Designing a nanobody against FliA

The target is the flagellar biosynthesis protein FliA from Eubacteriales: MLPVWLLLMLNGLFVSLRLTGGEGSFPRPLKAEEERACLEAMAAGDPEARDRLIEHNLRLVAHIVKKYYTPNGDQDDLISIGTIGLIKGITTFKSDKQVRLATYASRCIENAILSQQTFYLSMWLIAPT

The starting nanobody, numbered sequentially along its chain, is: QVQLQESGGGLVQAGGSLRLSCAASGTTREAIYSGWYRQAPGKERELVAGIDIFGDTDYADSVKSRFTISRDNAKNTVYLQMNSLKPEDTAVYYCAAEYSDDPVMRYWGQGTQVTVSS

In silico complex, binder last:
Amino acid sequence: MLPVWLLLMLNGLFVSLRLTGGEGSFPRPLKAEEERACLEAMAAGDPEARDRLIEHNLRLVAHIVKKYYTPNGDQDDLISIGTIGLIKGITTFKSDKQVRLATYASRCIENAILSQQTFYLSMWLIAPT
Amino acid sequence: QVQLQESGGGLVQAGGSLRLSCAASGTTREAIYSGWYRQAPGKERELVAGIDIFGDTDYADSVKSRFTISRDNAKNTVYLQMNSLKPEDTAVYYCAAEYSDDPVMRYWGQGTQVTVSS
């Protein structure tokens, strides 16, 4: 069951994409100092720091899921899956990974999308034809 | 595989300018993050300037307003314009590029020496 704050963020993301047609209304990336401070606060258990990191990286979800859009219109599913990947990326990121948070989170977003697509392909291959 | 090649380093007088270039080869992908780092003898490598996939930039305080990072996606090249150079800017400058869909998430260039004489 998805947390309520995730559902609210997904609703905001869906509305922003539909109203703007793009990424223009998302919060801009945090400065390196602000990002570091939020990462430290999240590690200390501050849920508002985690939510702020998620909010200021929603542009990554919007950007990356566009690579996987199809004409048949499963965009809301891709946004939902990508957001789960973003949250995993933010909550598992360690500053000693020697890459930027955005780079690691983007990998987690793509992995979440690709894992879901592989799951669908596996179910299709099991089905009698 | 991705290869990063720096150019534009050299010797310059204090107050002068240099423009560093970092050309990426072996890929057509856009980097999630590109950055310039520097390492002076006996010191740790530090971030100087970075630019993300959206074009947002970040600078170290010591170079803010003097250095400008930019990117030309058509040439797959990242630039660092260095103005008002100080002897303290003397270091080996490295470019790095980060890709989300590569098991090697970050690539480094070989480095280019920048020397600022007083």
């Amino acid at each position: 069951m998805l947390p309520v704050w995730l559902l609210l963020m997904l609703n905001g993301l869906f509305v922003s994409l539909r109203l703007t047609g793009g990424e223009g209304s998302f919060p801009r990336p945090l400065k390196a100092e602000e990002e570091r401070a939020c990462l430290e606060a999240m590690a200390a258990g501050d849920p508002e720091a985690r939510d702020r990191l998620i909010e200021h990286n929603l542009r990554l979800v919007a950007h990356i899921v566009k690579k996987y859009y199809t004409p048949n219109g499963d965009q809301d599913d891709l946004i939902s899956i990508g957001t789960i990947g973003l949250i995993k990326g933010i909550t598992t990121f360690k500053s000693d990974k020697q890459v930027r948070l955005a780079t690691y989170a983007s990998r987690c977003i793509e992995n979440a999308i690709l894992s879901q697509q592989t799951f669908y392909l596996s179910m299709w291959l099991i089905a009698p034809t | 595989q991705v290869q990063l090649q720096e150019s534009g380093g050299g010797l310059v007088q204090a107050g002068g300018s240099l423009r560093l270039s970092c050309a990426a080869s072996g890929t057509t992908r856009e980097a999630i993050y590109s950055g310039w780092y520097r390492q002076a003898p006996g010191k740790e490598r530090e971030l100087v300037a970075g630019i993300d996939i959206f074009g947002d930039t970040d600078y170290a305080d010591s170079v803010k307003s003097r250095f400008t990072i930019s990117r030309d996606n058509a040439k797959n090249t990242v630039y660092l314009q260095m103005n008002s150079l100080k002897p303290e800017d003397t270091a080996v400058y490295y470019c790095a590029a980060e890709y989300s869909d590569d098991p090697v998430m970050r690539y480094w260039g070989q480095g280019t020496q920048v020397t600022v004489s007083s």

All structures and changes in binding here are predictions, not measurements.

Is A31→S in CDR1 an upgrade over the starting nanobody for predicted binding? Yes, it is a predicted upgrade. Neither side chain touches the target steadily, so the effect is probably indirect. Binder R29 gains a salt bridge to target E110, though it also nears the like-charged K67. Binder Y33 gains a hydrogen bond to target R100, and binder D101 moves away from the target's acidic E110. This candidate becomes the incumbent, the best design so far.

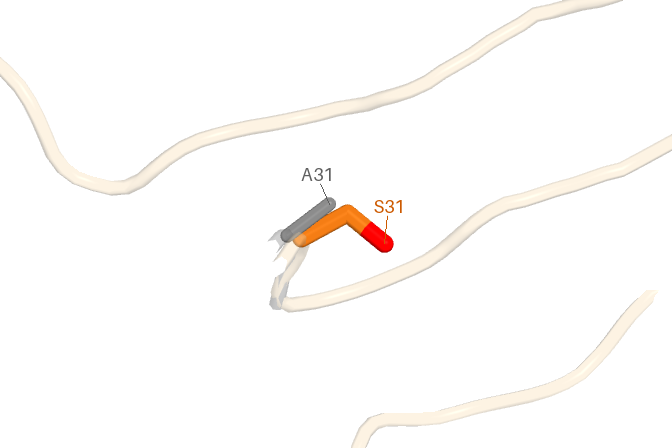
A31→S, with no target residue near enough to draw; close-ups show old side chains in gray, new ones in orange and target residues in blue. Only one of the repeated predictions is pictured each time, with dashes for its possible hydrogen bonds; the discussion ignores those that don't recur across predictions.

How would Y33→L, I53→S and F54→L together change engagement with the target? They greatly weaken predicted engagement, leaving no reliable binding pose. In the incumbent, CDR1's Y33 lies against target R100, while in CDR2, I53 touches target H63 and F54 covers P29, R59, L60 and H63. Shrinking all three plausibly removes too much contact surface, but no single mutation can be blamed.

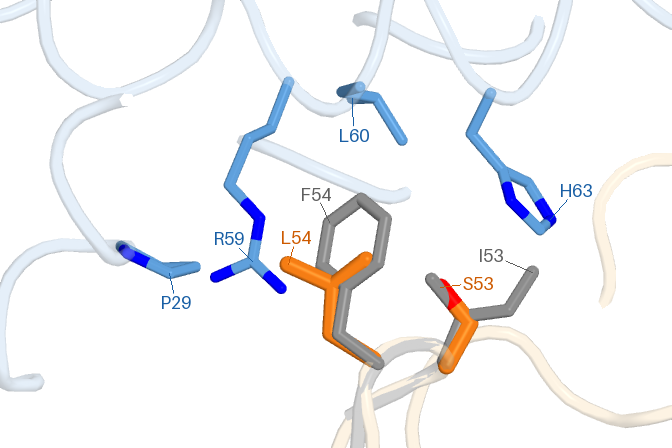
F54→L and I53→S, overlaid on the incumbent's pose, with target P29, R59, L60 and H63.

Do D58→Q, S100→Y and R106→K confer improved recognition of the target? No, predicted recognition worsens sharply, and the nanobody cannot be placed with confidence. CDR2's D58 only grazes target K31 and A32. In CDR3, S100 hydrogen-bonds to target R107 and E110, and R106 to the backbone of target Q98. Lost hydrogen bonds or added bulk could be responsible, and this candidate cannot separate them.

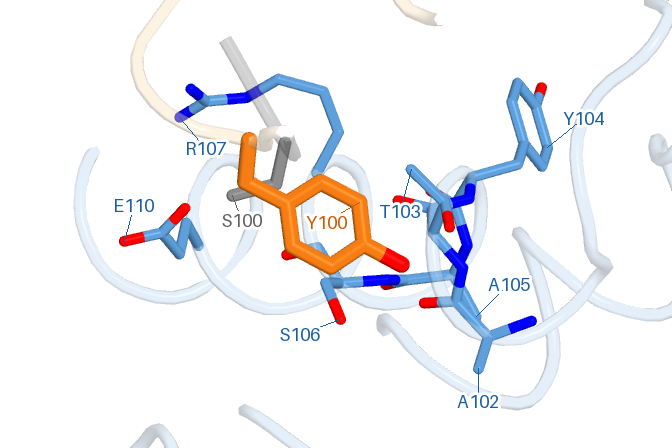
S100→Y, overlaid on the incumbent's pose, with target residues including T103, S106, R107 and E110.

Is M105→R in CDR3 an upgrade over the incumbent? No, for predicted binding it is a sideways move. Methionine and arginine both merely brush target V99, so the new charge finds no partner. Small gains and losses elsewhere seem to cancel, and M105 stays.

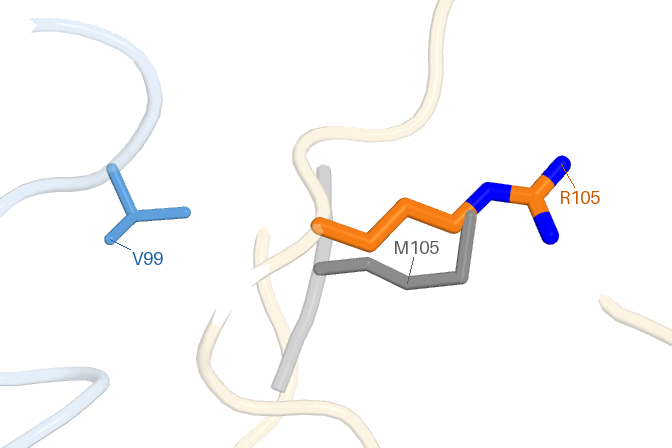
M105→R beside target V99.

How would I32→F, Y33→D and S100→I change engagement? Modelled engagement becomes far weaker, with no dependable pose. CDR1's I32 sits against target A102, T103 and S106, where a ring might not fit. Aspartate removes the binder's aromatic surface against target R100, and isoleucine removes the hydroxyl that reaches target E110. Any of these could contribute.

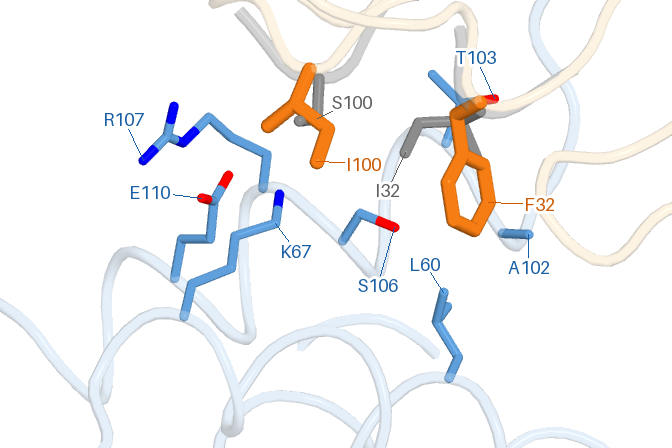
S100→I and I32→F, overlaid on the incumbent's pose, with target residues including A102, T103, S106, R107 and E110.

Does E98→D in CDR3 improve recognition? No, predicted recognition worsens. Binder E98 lies along target V99, R100 and T103, hydrogen-bonding to the R100 backbone and to T103. Aspartate has the same charge but is one carbon shorter, and it keeps only the T103 contacts. Reach evidently matters here, so E98 stays.

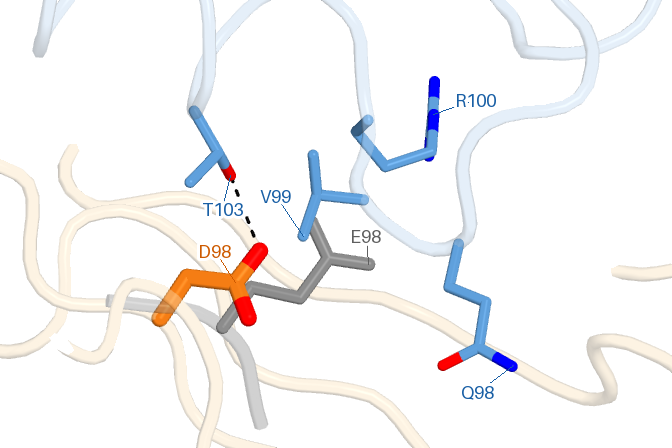
E98→D with target Q98, V99, R100 and T103.

Is F54→K in CDR2 an upgrade for binding? No, it is a large predicted downgrade, and no convincing pose remains. The phenyl ring rests on target P29, R59, L60 and H63. Lysine gives up that broad nonpolar face and would bring a positive charge near target R59, both likely drawbacks. This time the loss traces to position 54 alone.

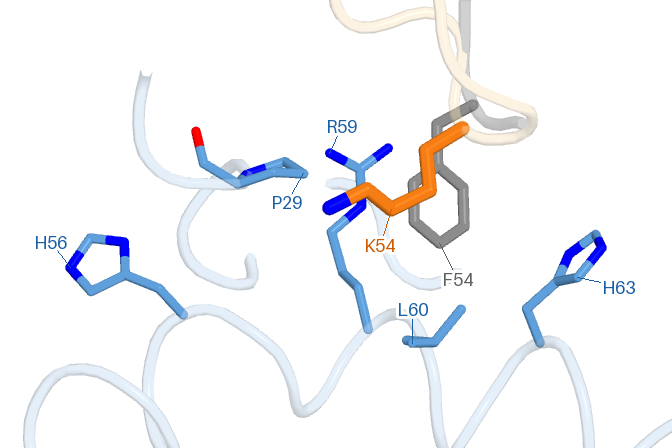
F54→K, overlaid on the incumbent's pose, with target P29, H56, R59, L60 and H63.

How would D56→F in CDR2 change engagement? It strengthens predicted engagement. The aspartate forms salt bridges with target R28 and R59, whereas the phenylalanine lies against both arginines and P29. Exposed salt bridges often contribute little because water competes for the charges, while an aromatic ring can bury surface against arginine and proline. That may explain the gain, and the F56 candidate becomes the incumbent.

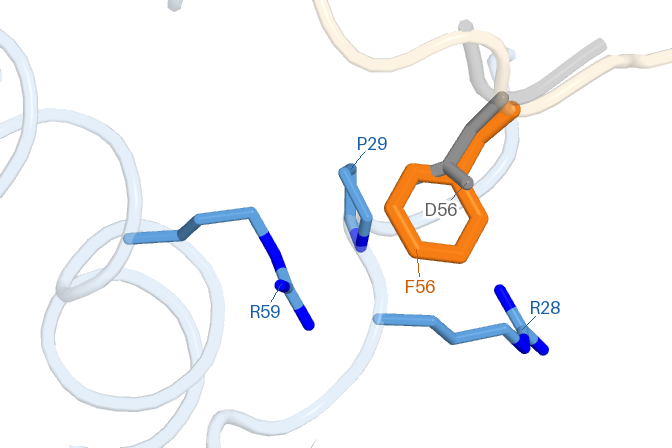
D56→F with target R28, P29 and R59.

Does F56→V confer improved recognition? No, recognition is predicted to worsen. Valine still touches target P29 but loses R28 and R59, and nearby binder D58 loses its hydrogen bond to the backbone of target A32. Being hydrophobic is apparently not enough, since the side chain must also span the arginines. F56 stays.

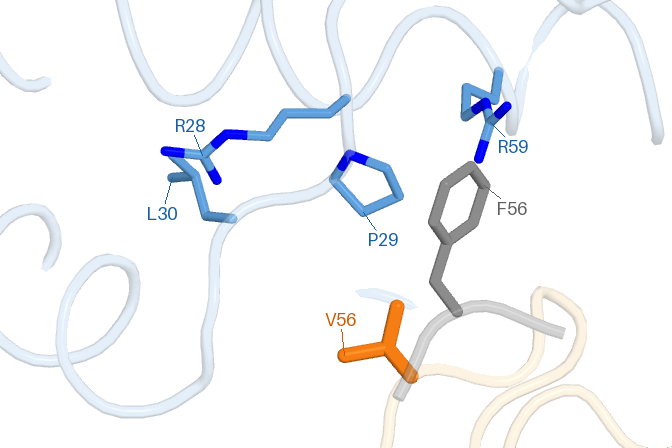
F56→V with target R28, P29, L30 and R59.

Is E98→V an upgrade over the incumbent? No, it is a steep downgrade in predicted binding, without a trustworthy pose. Valine cannot make the glutamate's hydrogen bonds to target T103 and the R100 backbone. Together with the aspartate result, this suggests that the site needs both length and a polar tip.

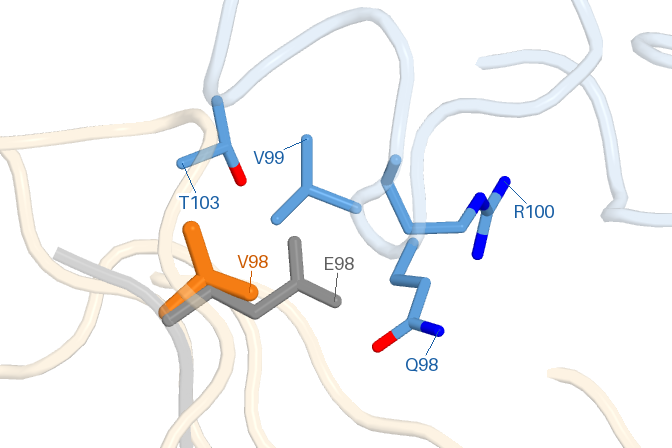
E98→V, overlaid on the incumbent's pose, with target Q98, V99, R100 and T103.

How would S100→A in CDR3 change engagement? It leaves predicted engagement about the same. Alanine keeps the contacts with target S106 and R107, including the hydrogen bond to R107, which uses the binder's backbone. In this incumbent the serine no longer bonds to target E110, so its hydroxyl seems dispensable. With nothing gained, S100 stays.

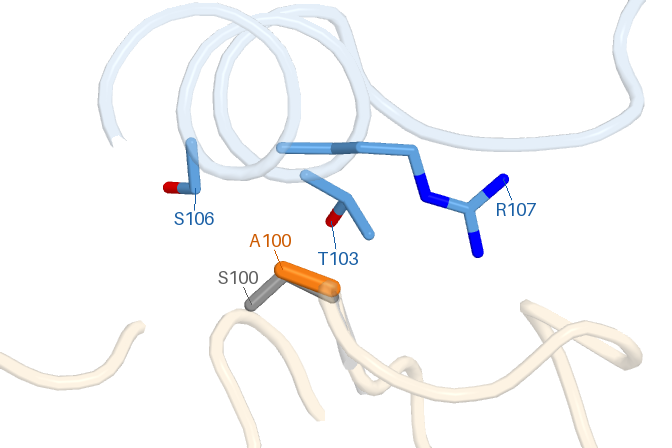
S100→A with target T103, S106 and R107.

Does M105→H improve recognition? No, predicted recognition is essentially unaffected. The methionine now lies against target T103, Y104 and R107, while histidine only skims V99. Binder P103 picks up contact with target R107, perhaps in compensation. Position 105 appears to contribute little, and the incumbent stands.

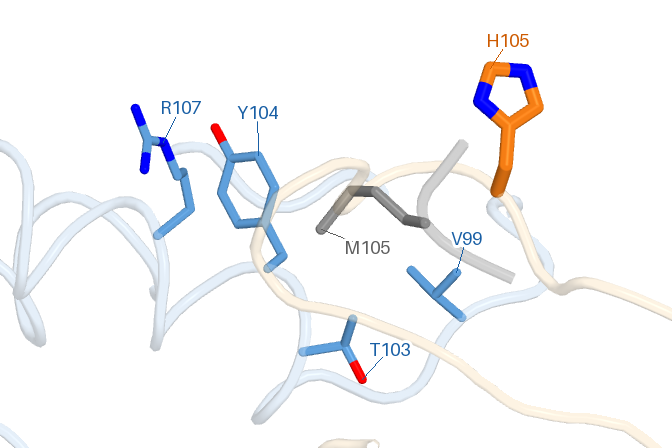
M105→H with target V99, T103, Y104 and R107.

Are D58→N, Y99→H and R106→Y an upgrade for binding? No, they are a major predicted downgrade, leaving the pose uncertain. Binder D58 touches target K31 and hydrogen-bonds to the A32 backbone. In CDR3, Y99 grazes target T103, and R106 touches target V99 and bonds to the Q98 backbone. Both candidates that alter positions 58 and 106 fare badly, but neither isolates a cause.

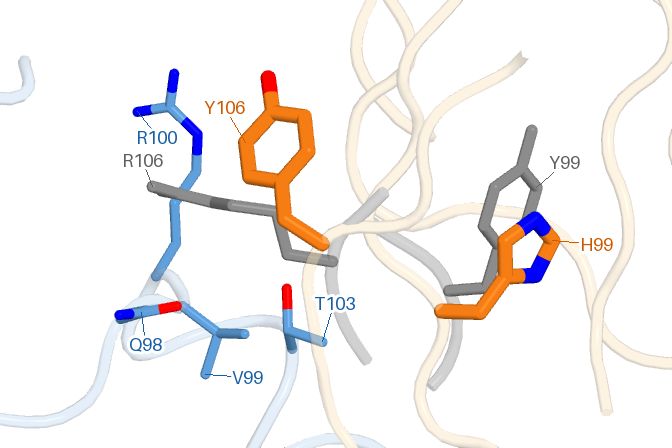
R106→Y and Y99→H with target Q98, V99, R100 and T103.

How would S100→F change engagement? Computed engagement stays much as it is. The ring adds contact with target T103 and E110, and the backbone hydrogen bond to target R107 survives. The added contact brings no clear benefit, so S100 stays. Since alanine and phenylalanine both fit, bulk here is unlikely to explain the earlier poor result involving S100→Y.

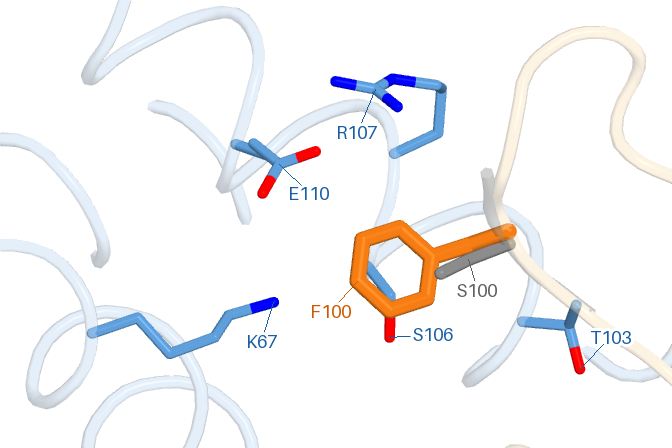
S100→F with target K67, T103, S106, R107 and E110.

Does F54→W confer improved recognition? No, predicted recognition worsens. Tryptophan keeps the contacts with target R59, L60 and H63 and adds a hydrogen bond to target E23. Binder D101 gains a salt bridge to target K67 but also approaches the like-charged E110. These contacts do not clearly explain the decline, though the larger ring may fit less comfortably. F54 stays.

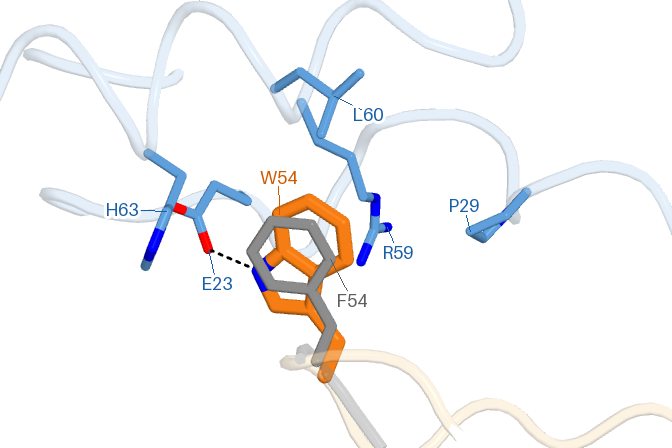
F54→W with target E23, P29, R59, L60 and H63.

Are R29→Y, I53→L and M105→R an upgrade over the incumbent? Yes, together they are a predicted upgrade. CDR1's position 29 has no steady contact before or after. In CDR2, L53 rests on target L60 and H63, where isoleucine only brushed H63. In CDR3, R105 gives up the methionine's contacts and just grazes target V99. Meanwhile, binder E30 gains a hydrogen bond to target H63 and a salt bridge to K67. M105→R alone is neutral on an earlier incumbent, which suggests the gain lies around L53 and E30, but no mutation can take sole credit. All three are kept.

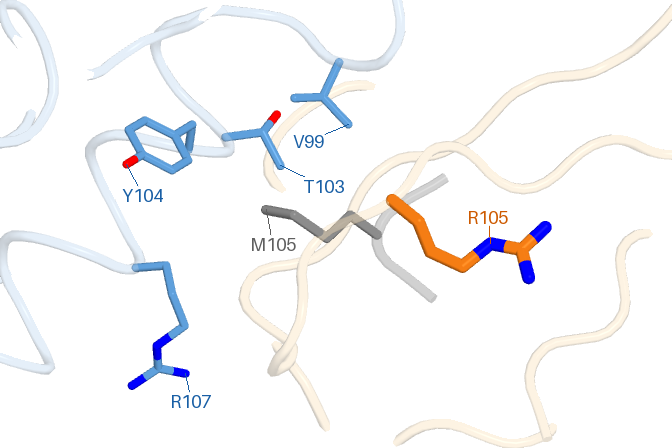
M105→R with target V99, T103, Y104 and R107.

This candidate is the best overall. It carries R29→Y, A31→S, I53→L, D56→F and M105→R, and is predicted to bind far better than the starting nanobody, with a confidently modelled interface.

Its sequence is: QVQLQESGGGLVQAGGSLRLSCAASGTTYESIYSGWYRQAPGKERELVAGIDLFGFTDYADSVKSRFTISRDNAKNTVYLQMNSLKPEDTAVYYCAAEYSDDPVRRYWGQGTQVTVSS

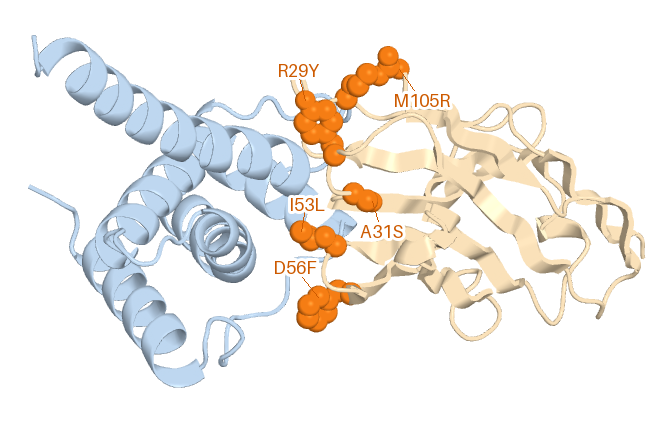
The final complex, with the target in pale blue, the binder in pale orange and side chains that differ from the start as orange spheres.

For this target, the predictions favor phenylalanine at binder position 54, against target R59, L60 and H63, and another at 56, across target R28, P29 and R59. They also favor glutamate at 98, long enough to hydrogen-bond to both target T103 and the R100 backbone. Supporting contacts, not tested singly, come from binder L53 on target L60 and H63, acidic E30 by target H63 and K67, I32 on target A102 and T103, aromatic Y33 on target R100, and D58 at the target's A32 backbone.

Binder positions 100 and 105 tolerate varied side chains, with 100 bonding to target R107 through its backbone. The predictions argue against lysine or tryptophan at 54, a small side chain at 56, a shorter or nonpolar one at 98, and replacing several supporting residues at once.